Nanobody design against a Tsi6 domain-containing protein

The target is a Tsi6 domain-containing protein, possibly a single domain of it: MIKLNNLSTDLKHVTVEYLDIVNYEIARENICGYIFLLSRLSKDAEPTEKMQMESKVQDLIYYRDNLQIEDKDNIQKVLNTLIPEYQAEQNNQTAKKN

The starting binder is a nanobody (VHH) of 113 residues: QVQLQESGGGLVQAGGSLRLSCAASGNILSFLTMGWYRQAPGKEREFVAAITLAGITNYADSVKGRFTISRDNAKNTVYLQMNSLKPEDTAVYYCASGYGKYWGQGTQVTVSS

Predicted complex (target, then binder):
Amino acid sequence: MIKLNNLSTDLKHVTVEYLDIVNYEIARENICGYIFLLSRLSKDAEPTEKMQMESKVQDLIYYRDNLQIEDKDNIQKVLNTLIPEYQAEQNNQTAKKN
Amino acid sequence: QVQLQESGGGLVQAGGSLRLSCAASGNILSFLTMGWYRQAPGKEREFVAAITLAGITNYADSVKGRFTISRDNAKNTVYLQMNSLKPEDTAVYYCASGYGKYWGQGTQVTVSS
């Protein structure tokens, strides 16, 4: 039975509550937003940075598509780590246009 | 904090093979895409190969068909199988993650003629 850092880990016997549904939708919506932002930024990036952004886009697509509503740990990682990173990048882009 | 540990380097004759390993620890969102770079003496660090979480691979032209990158997500480990090695492959090989943010200490690969 495979565990540890694998989104495809079998999640048997997990109860899903209303709050889990809300968190799941918030996580997916923000991942989609981040994908869009990085795709836009990568068009004008220099080659090395562009490759890194494109790889990150591919990773986020895969992560979103394999994120299961029962996977509370990975949903929390999105809420606590990825969304703040996304918000920081949005703020950086806005702040630099003055 | 993300930590990357390379292993598997060494001395090998031209035409030989080596397999590099890179074990990662820390927040998984920091090492979804993992890759390898190399730096020969007096040269700039250059891209070798990368693999996304889904297994999508990308290779430098100089290594296509000779090197294969793979990963074991259960072990948080990425591998570089290097076949048909040439003297120009001699370099320090670095594991990288975090989209350019995290690097290992490097492992020496020396290919003698």

The site is a helical surface of the target that includes Met51, Ser55, Lys56, Gln58, Asp59, Tyr62, Tyr63, Lys77, Thr81 and Leu82. The binder meets it with all three CDR loops and with framework Phe47. Residues are numbered sequentially along each chain, not by an antibody scheme. All structures and binding effects here are computed, not measured. Every edit is to the binder, and each trial is compared with the parent, the best design up to that point.

Trial 1. L29G with T33V, both in CDR1, greatly reduces predicted binding. In the parent, Leu29 rests against the target's Tyr63, Lys77, Thr81 and Leu82, while Thr33 touches Ser55 and hydrogen bonds to Asp59 through backbone and side chain. Glycine removes the first side chain and valine lacks the second's hydroxyl. The variant has no reliable pose, and either loss could be responsible.

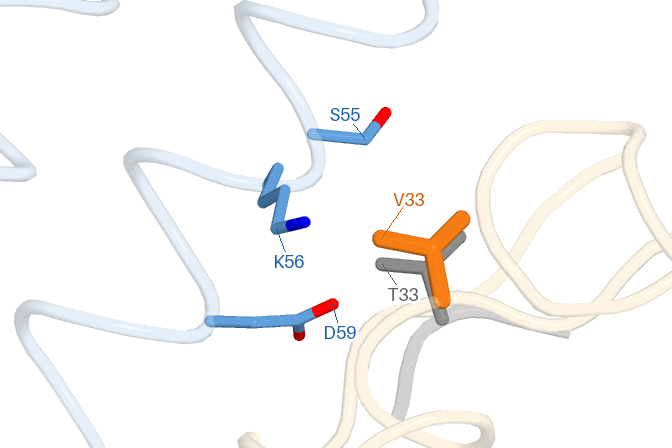
T33V, overlaid on the parent's pose, with the old side chain gray, the new one orange and target Ser55, Lys56 and Asp59 blue. Throughout, dashed lines are the polar contacts of just the one model drawn; the discussion ignores those that don't recur across predictions.

Trial 2. Y99Q, in CDR3, is computed to be strongly unfavorable. Tyr99 lies along the target's Gln52, Ser55 and Lys56 and hydrogen bonds to Asp59. Glutamine can also donate hydrogen bonds, but probably cannot match the tyrosine's shape and reach. The model cannot place this variant with confidence.

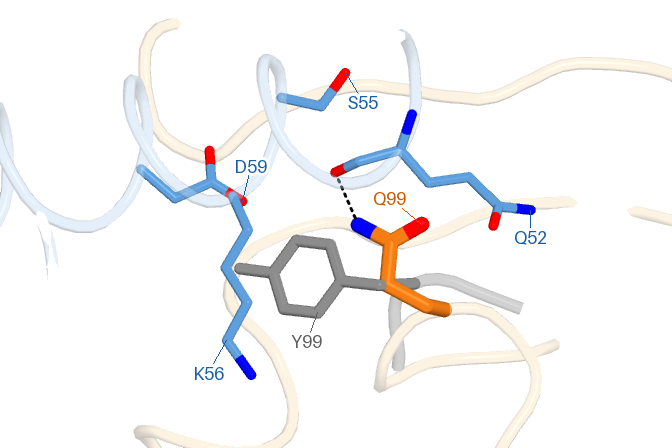
Y99Q beside target Gln52, Ser55, Lys56 and Asp59.

Trial 3. L53H, in CDR2, gives a poorer predicted binder. Leu53 sits against the target's Tyr62, and its backbone hydrogen bonds to Asp59. The more polar histidine may be a weaker partner for that aromatic ring, though no dependable pose is available to check this.

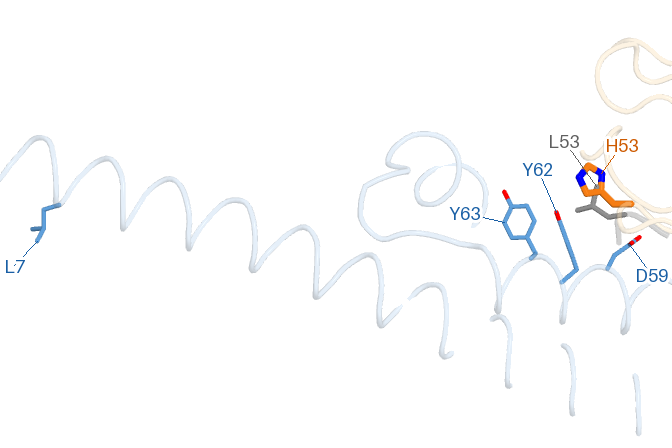
L53H near target Asp59, Tyr62 and Tyr63.

Trial 4. With F31L in CDR1 and L53Y in CDR2, predicted binding is improved, and the variant becomes the parent. Tyr53 keeps the backbone bond to the target's Asp59 and the packing against Tyr62, where a broad ring is plausibly at home. Position 31 has no consistent target contact before or after, and binder Leu29 loses touch with Thr81. The contacts do not explain the gain or assign it to either edit.

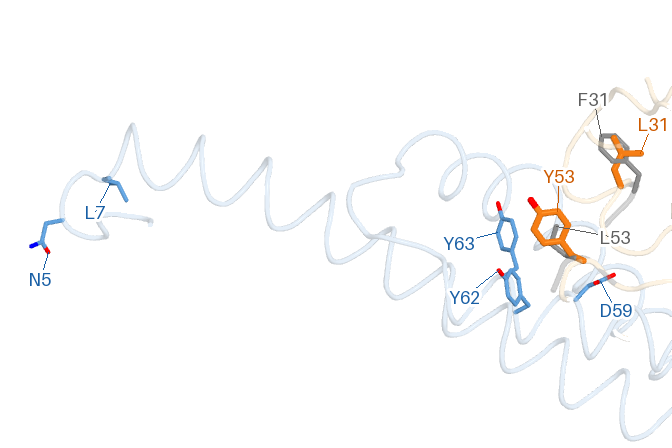
L53Y and F31L, with target Asn5, Leu7, Asp59, Tyr62 and Tyr63.

Trial 5. L32I in CDR1 and I56T in CDR2 make the design much less likely to bind, by the model. Leu32 packs against the target's Asp59 and Ile56 against Gln58. Isoleucine moves the branch point next to the backbone, and threonine is shorter and more polar. Either could loosen the fit, but the variant's placement is too uncertain to say.

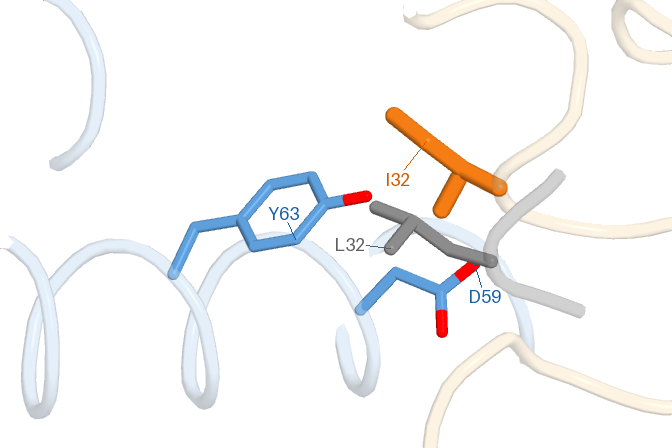
L32I beside target Asp59 and Tyr63.

Trial 6. For T33K in CDR1 with G100Q in CDR3, the predicted effect is strongly negative. Lysine might seem a natural partner for the target's Asp59, but it is probably too long for the place where Thr33 bonds to that residue. Gly100 only grazes Gln52, and adding a side chain could crowd or reshape its loop. No trustworthy pose emerges, and the two effects cannot be separated.

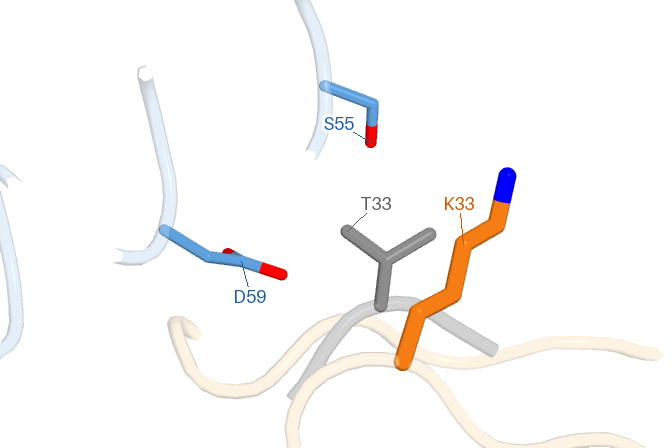
T33K with target Ser55 and Asp59.

Trial 7. I28M in CDR1 with Y99S in CDR3 yields a far poorer predicted binder. Ile28 only brushes the target's Tyr63, Asn74 and Lys77, whereas Tyr99 packs along Gln52, Ser55, Lys56 and Asp59. Serine's hydroxyl is likely too close to the backbone to replace the tyrosine's bond to Asp59. That would fit trial 2, but the pose is unresolved and I28M may contribute.

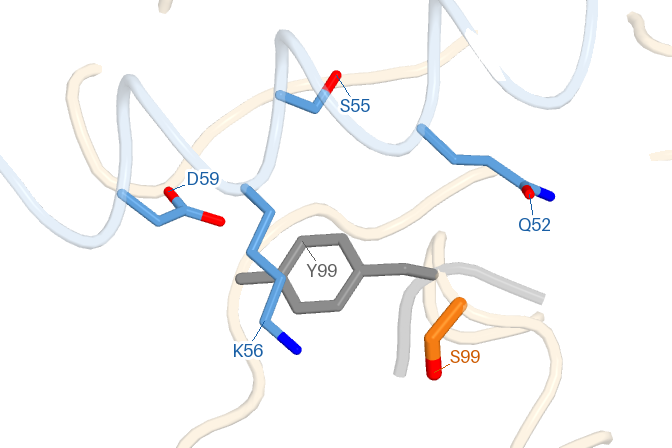
Y99S, superposed on the parent's pose, with target Gln52, Ser55, Lys56 and Asp59.

Trial 8. L29F and Y99F together sharply reduce predicted binding. Phe29 puts a larger group where leucine meets the target's Tyr63 and Lys77, and Phe99 keeps the ring but drops the hydroxyl that bonds to Asp59. The model settles on no clear pose, so this pair says little about phenylalanine at position 29 alone.

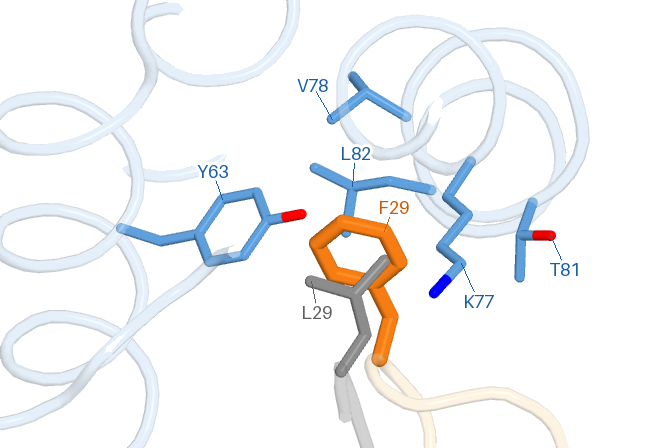
L29F among target Tyr63, Lys77, Val78, Thr81 and Leu82.

Trial 9. A54S, in CDR2, is computed to be favorable and is carried forward. Serine touches the target's Tyr62 as alanine does, with no new hydrogen bond to the target. Its hydroxyl may suit the loop or the surrounding water, but the contacts leave the gain unexplained.

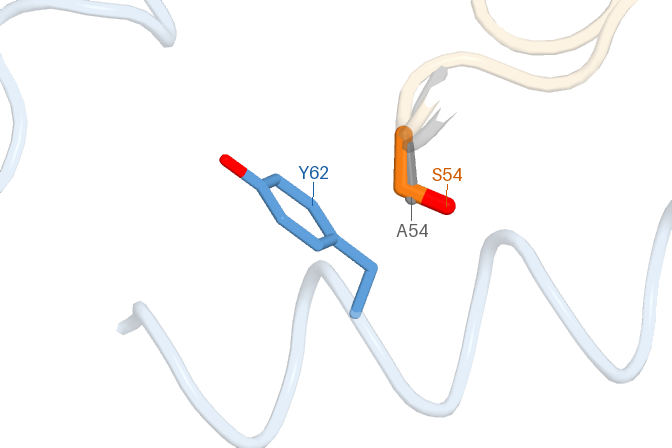
A54S next to target Tyr62.

Trial 10. L29Y with Y53I gives a better predicted binder, which becomes the parent. Where Leu29 reaches the target's Tyr63 and Lys77, Tyr29 also covers Thr81, Leu82 and Glu85 and hydrogen bonds to Glu85. A ring tipped with a hydroxyl plausibly suits this nonpolar patch with an acid at its edge. Ile53 retains the backbone bond to Asp59 and the Tyr62 contact, and now packs against Asp59 too.

Elsewhere, binder Asn27 gains contact with Lys77 and binder Asn58 with Met51, while Tyr99 loses its packing against Gln52 and Ser55. The new Tyr29 contacts are an appealing explanation, but the gain belongs to the pair of edits.

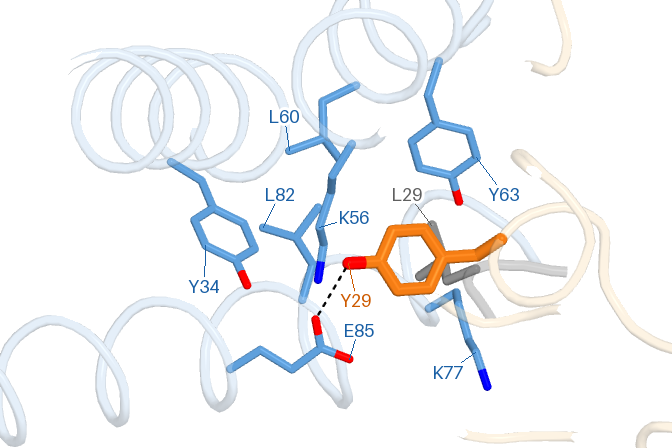
L29Y with target Tyr63, Lys77, Leu82 and Glu85 among the surrounding residues.

Trial 11. Y99E reduces predicted binding. Glutamate stays against the target's Lys56 and forms a salt bridge with it, but gives up the hydrogen bond to Asp59 and brings a like charge near that residue. Binder Thr33 loses contact with Ser55 and Phe47 with Met51, while Ile28 gains contact with Tyr63. The salt bridge appears to compensate only in part.

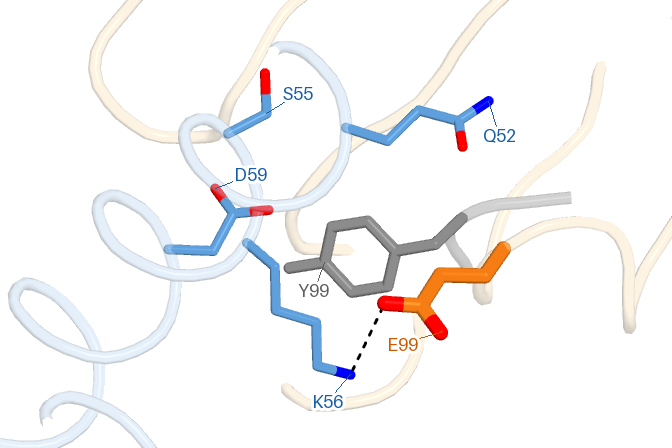
Y99E beside target Gln52, Ser55, Lys56 and Asp59.

Trial 12. With T33S, the design is less likely to bind, by the model. Serine preserves the backbone bond to the target's Asp59 but loses the side-chain bond and the packing against Ser55. Threonine's methyl group probably both fills space and orients the hydroxyl. New contacts from binder Leu32 to Tyr63 and from binder Thr52 to Asp59 do not make up the difference.

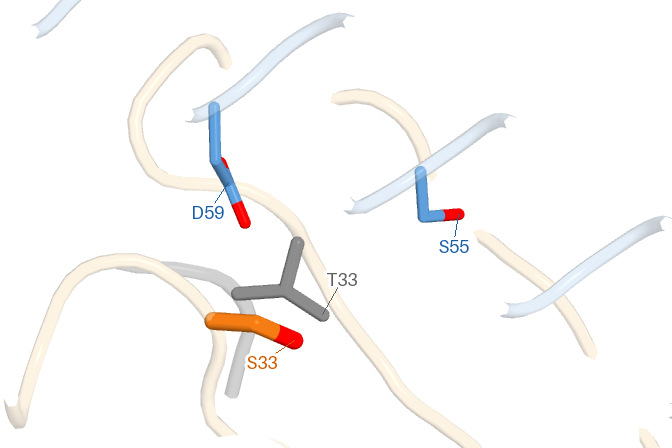
T33S with target Ser55 and Asp59.

Trial 13. Y99F, this time alone, has a large negative predicted effect. Without its hydroxyl, the ring loses the bond to the target's Asp59 and leaves Lys56 for Met51, Gln52 and Ser55. Binder Thr33 also loses its Ser55 contact. The hydroxyl therefore seems to hold the ring in position, and this edit could by itself account for trial 8.

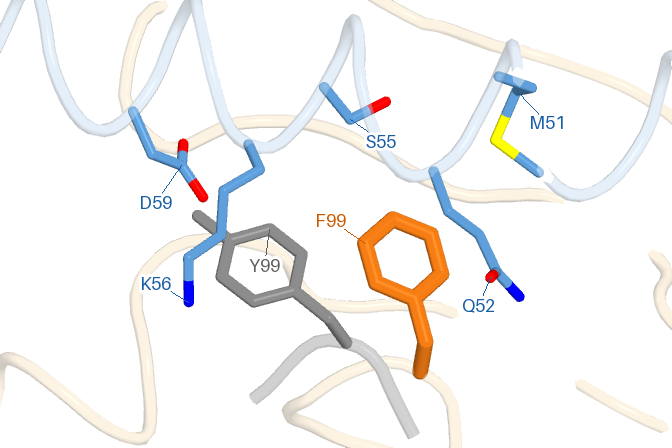
Y99F with target Met51, Gln52, Ser55, Lys56 and Asp59.

Trial 14. L32N with Y99H is computed to be highly unfavorable. Asparagine replaces the nonpolar side chain that lies against the target's Asp59. Histidine offers both a ring and a hydrogen-bond donor, but is shorter than tyrosine and may not span from Lys56 to Asp59. The pose is uncertain, and neither edit can be singled out.

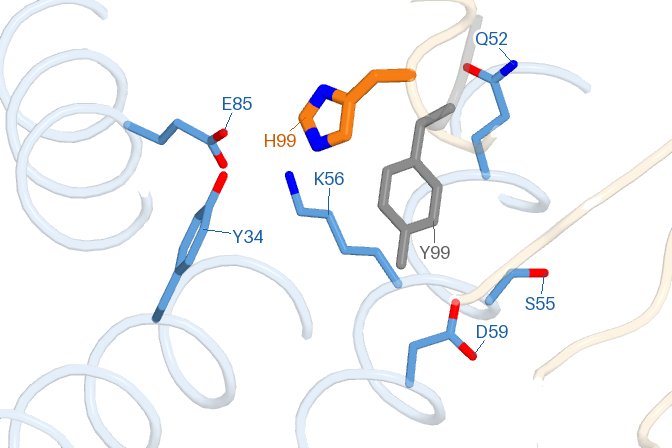
Y99H, laid onto the parent's pose, near target Gln52, Ser55, Lys56 and Asp59.

Trial 15. Y99N makes a much poorer predicted binder. The model finds no convincing pose for it. As with glutamine, an amide seems unable to reproduce the tyrosine's combination of packing against the target's Lys56 and bonding to Asp59.

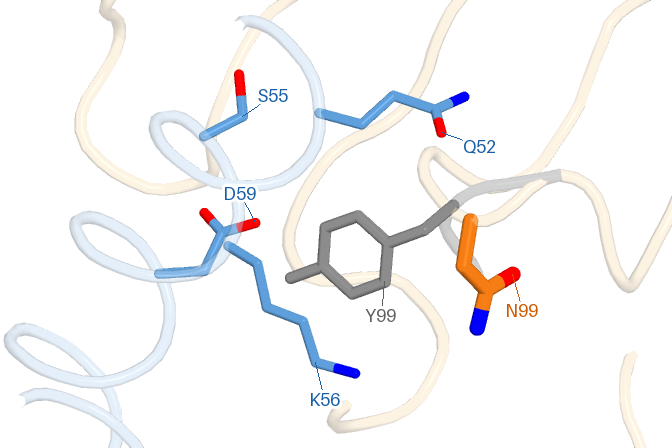
Y99N, overlaid on the parent's pose, with target Gln52, Ser55, Lys56 and Asp59.

Trial 16. Under N58L in CDR2 and Y99Q, predicted binding is greatly reduced. Binder Asn58 touches the target's Met51, for which leucine would be a reasonable nonpolar partner. However, Y99Q alone is very costly in trial 2, and here too no reliable pose forms. Leucine does not rescue the design, and its own effect is unknown.

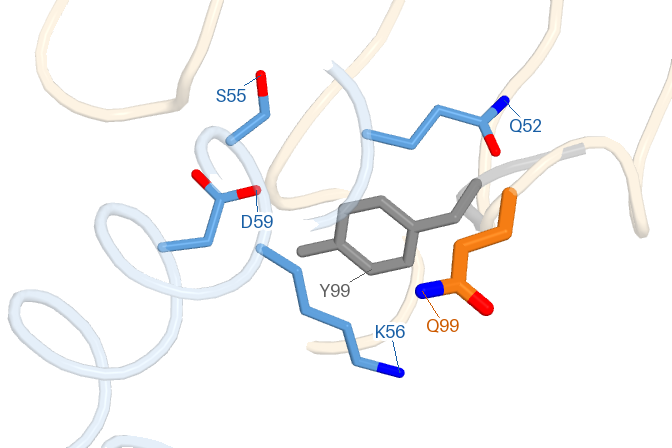
Y99Q, superposed on the parent's pose, beside target Gln52, Ser55, Lys56 and Asp59.

Trial 17. I28F with Y29I leaves the design far less likely to bind, by the model. Phe28 packs against the target's Asn5 and Tyr63, where Ile28 only skims Tyr63 and Asn74. Ile29 keeps Tyr63 and Leu82 but loses Lys77, Thr81 and Glu85, hydrogen bond included. This supports a role for the reach of Tyr29, although Phe28 may share the responsibility.

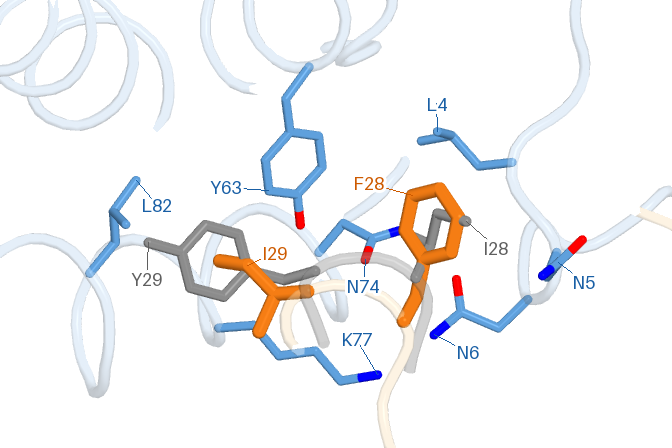
Y29I and I28F, with target Asn5, Tyr63, Asn74, Lys77 and Leu82.

Trial 18. The predicted effect of L32N with T52S, the latter in CDR2, is strongly negative. Leu32 lies against the target's Asp59 and binder Thr52 against Ser55, and both edits remove nonpolar surface from the middle of the interface. That may be the cause, but the variant cannot be confidently placed and neither edit is tested alone.

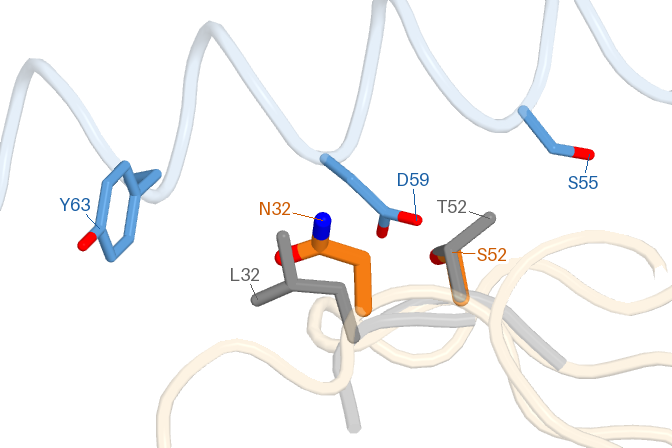
T52S and L32N, laid onto the parent's pose, with target Ser55, Asp59 and Tyr63.

Trial 19. S54A with Y99F is computed to be very unfavorable. The first edit reverses the gain of trial 9, at a position that now just grazes the target's Tyr62. The second again removes the hydroxyl that bonds to Asp59. No firm pose results, and trial 13 suggests that Y99F is enough to explain the drop.

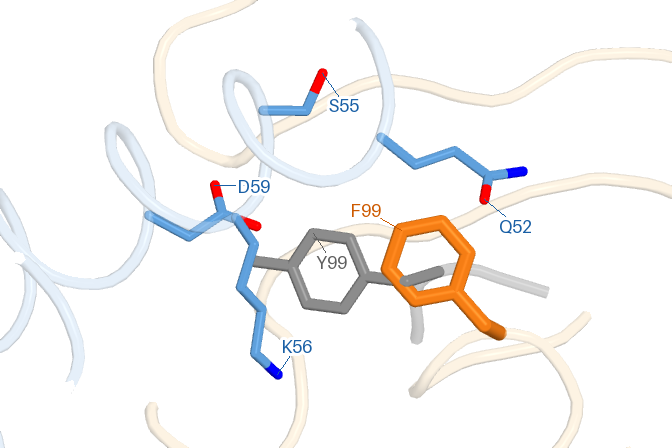
Y99F near target Gln52, Ser55, Lys56 and Asp59.

The best design is the one from trial 10, which differs from the start by L29Y, F31L, L53I and A54S. It is a far better predicted binder than the starting design, and its interface is modelled with confidence.

Its sequence is: QVQLQESGGGLVQAGGSLRLSCAASGNIYSLLTMGWYRQAPGKEREFVAAITISGITNYADSVKGRFTISRDNAKNTVYLQMNSLKPEDTAVYYCASGYGKYWGQGTQVTVSS

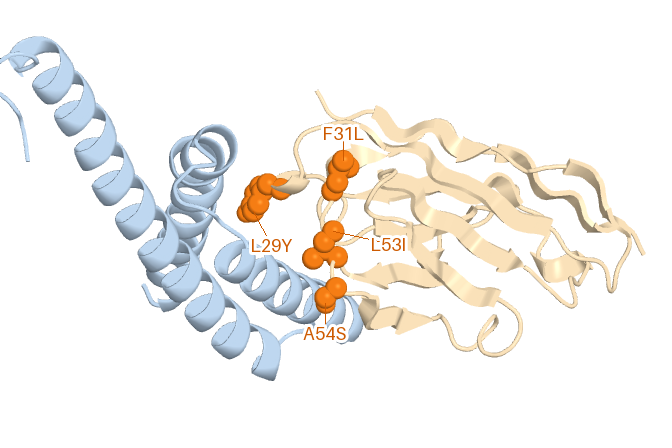
The whole final complex, with the target pale blue, the binder pale orange and the side chains that differ from the start as orange spheres.

The predictions favor a binder organized around the target's Asp59, which takes hydrogen bonds from the side chains of binder Thr33 and Tyr99 and from the backbone at positions 33 and 53. Position 99 wants tyrosine, lying against Lys56 with its hydroxyl on Asp59. Position 33 favors threonine, which pairs its hydroxyl with packing against Ser55. These preferences have the firmest support, since both are tested by single edits.

Toward the edges, the predictions favor tyrosine at position 29, covering the target's Tyr63, Lys77, Thr81 and Leu82 and bonding to Glu85, though that evidence comes from paired edits. Position 53 accepts leucine, tyrosine or isoleucine against Tyr62, and serine is preferred to alanine at 54. Binder Leu32, Thr52 and Ile56 are reasonable to keep, although they are only ever changed in pairs. Binder Phe47 and Asn58 complete the interface at Met51.

The changes to avoid, by the model, are histidine at 53, serine at 33 and any of the tested replacements for Tyr99. Even close chemical relatives, or a new salt bridge to Lys56, fall short when they cost a hydrogen bond to Asp59.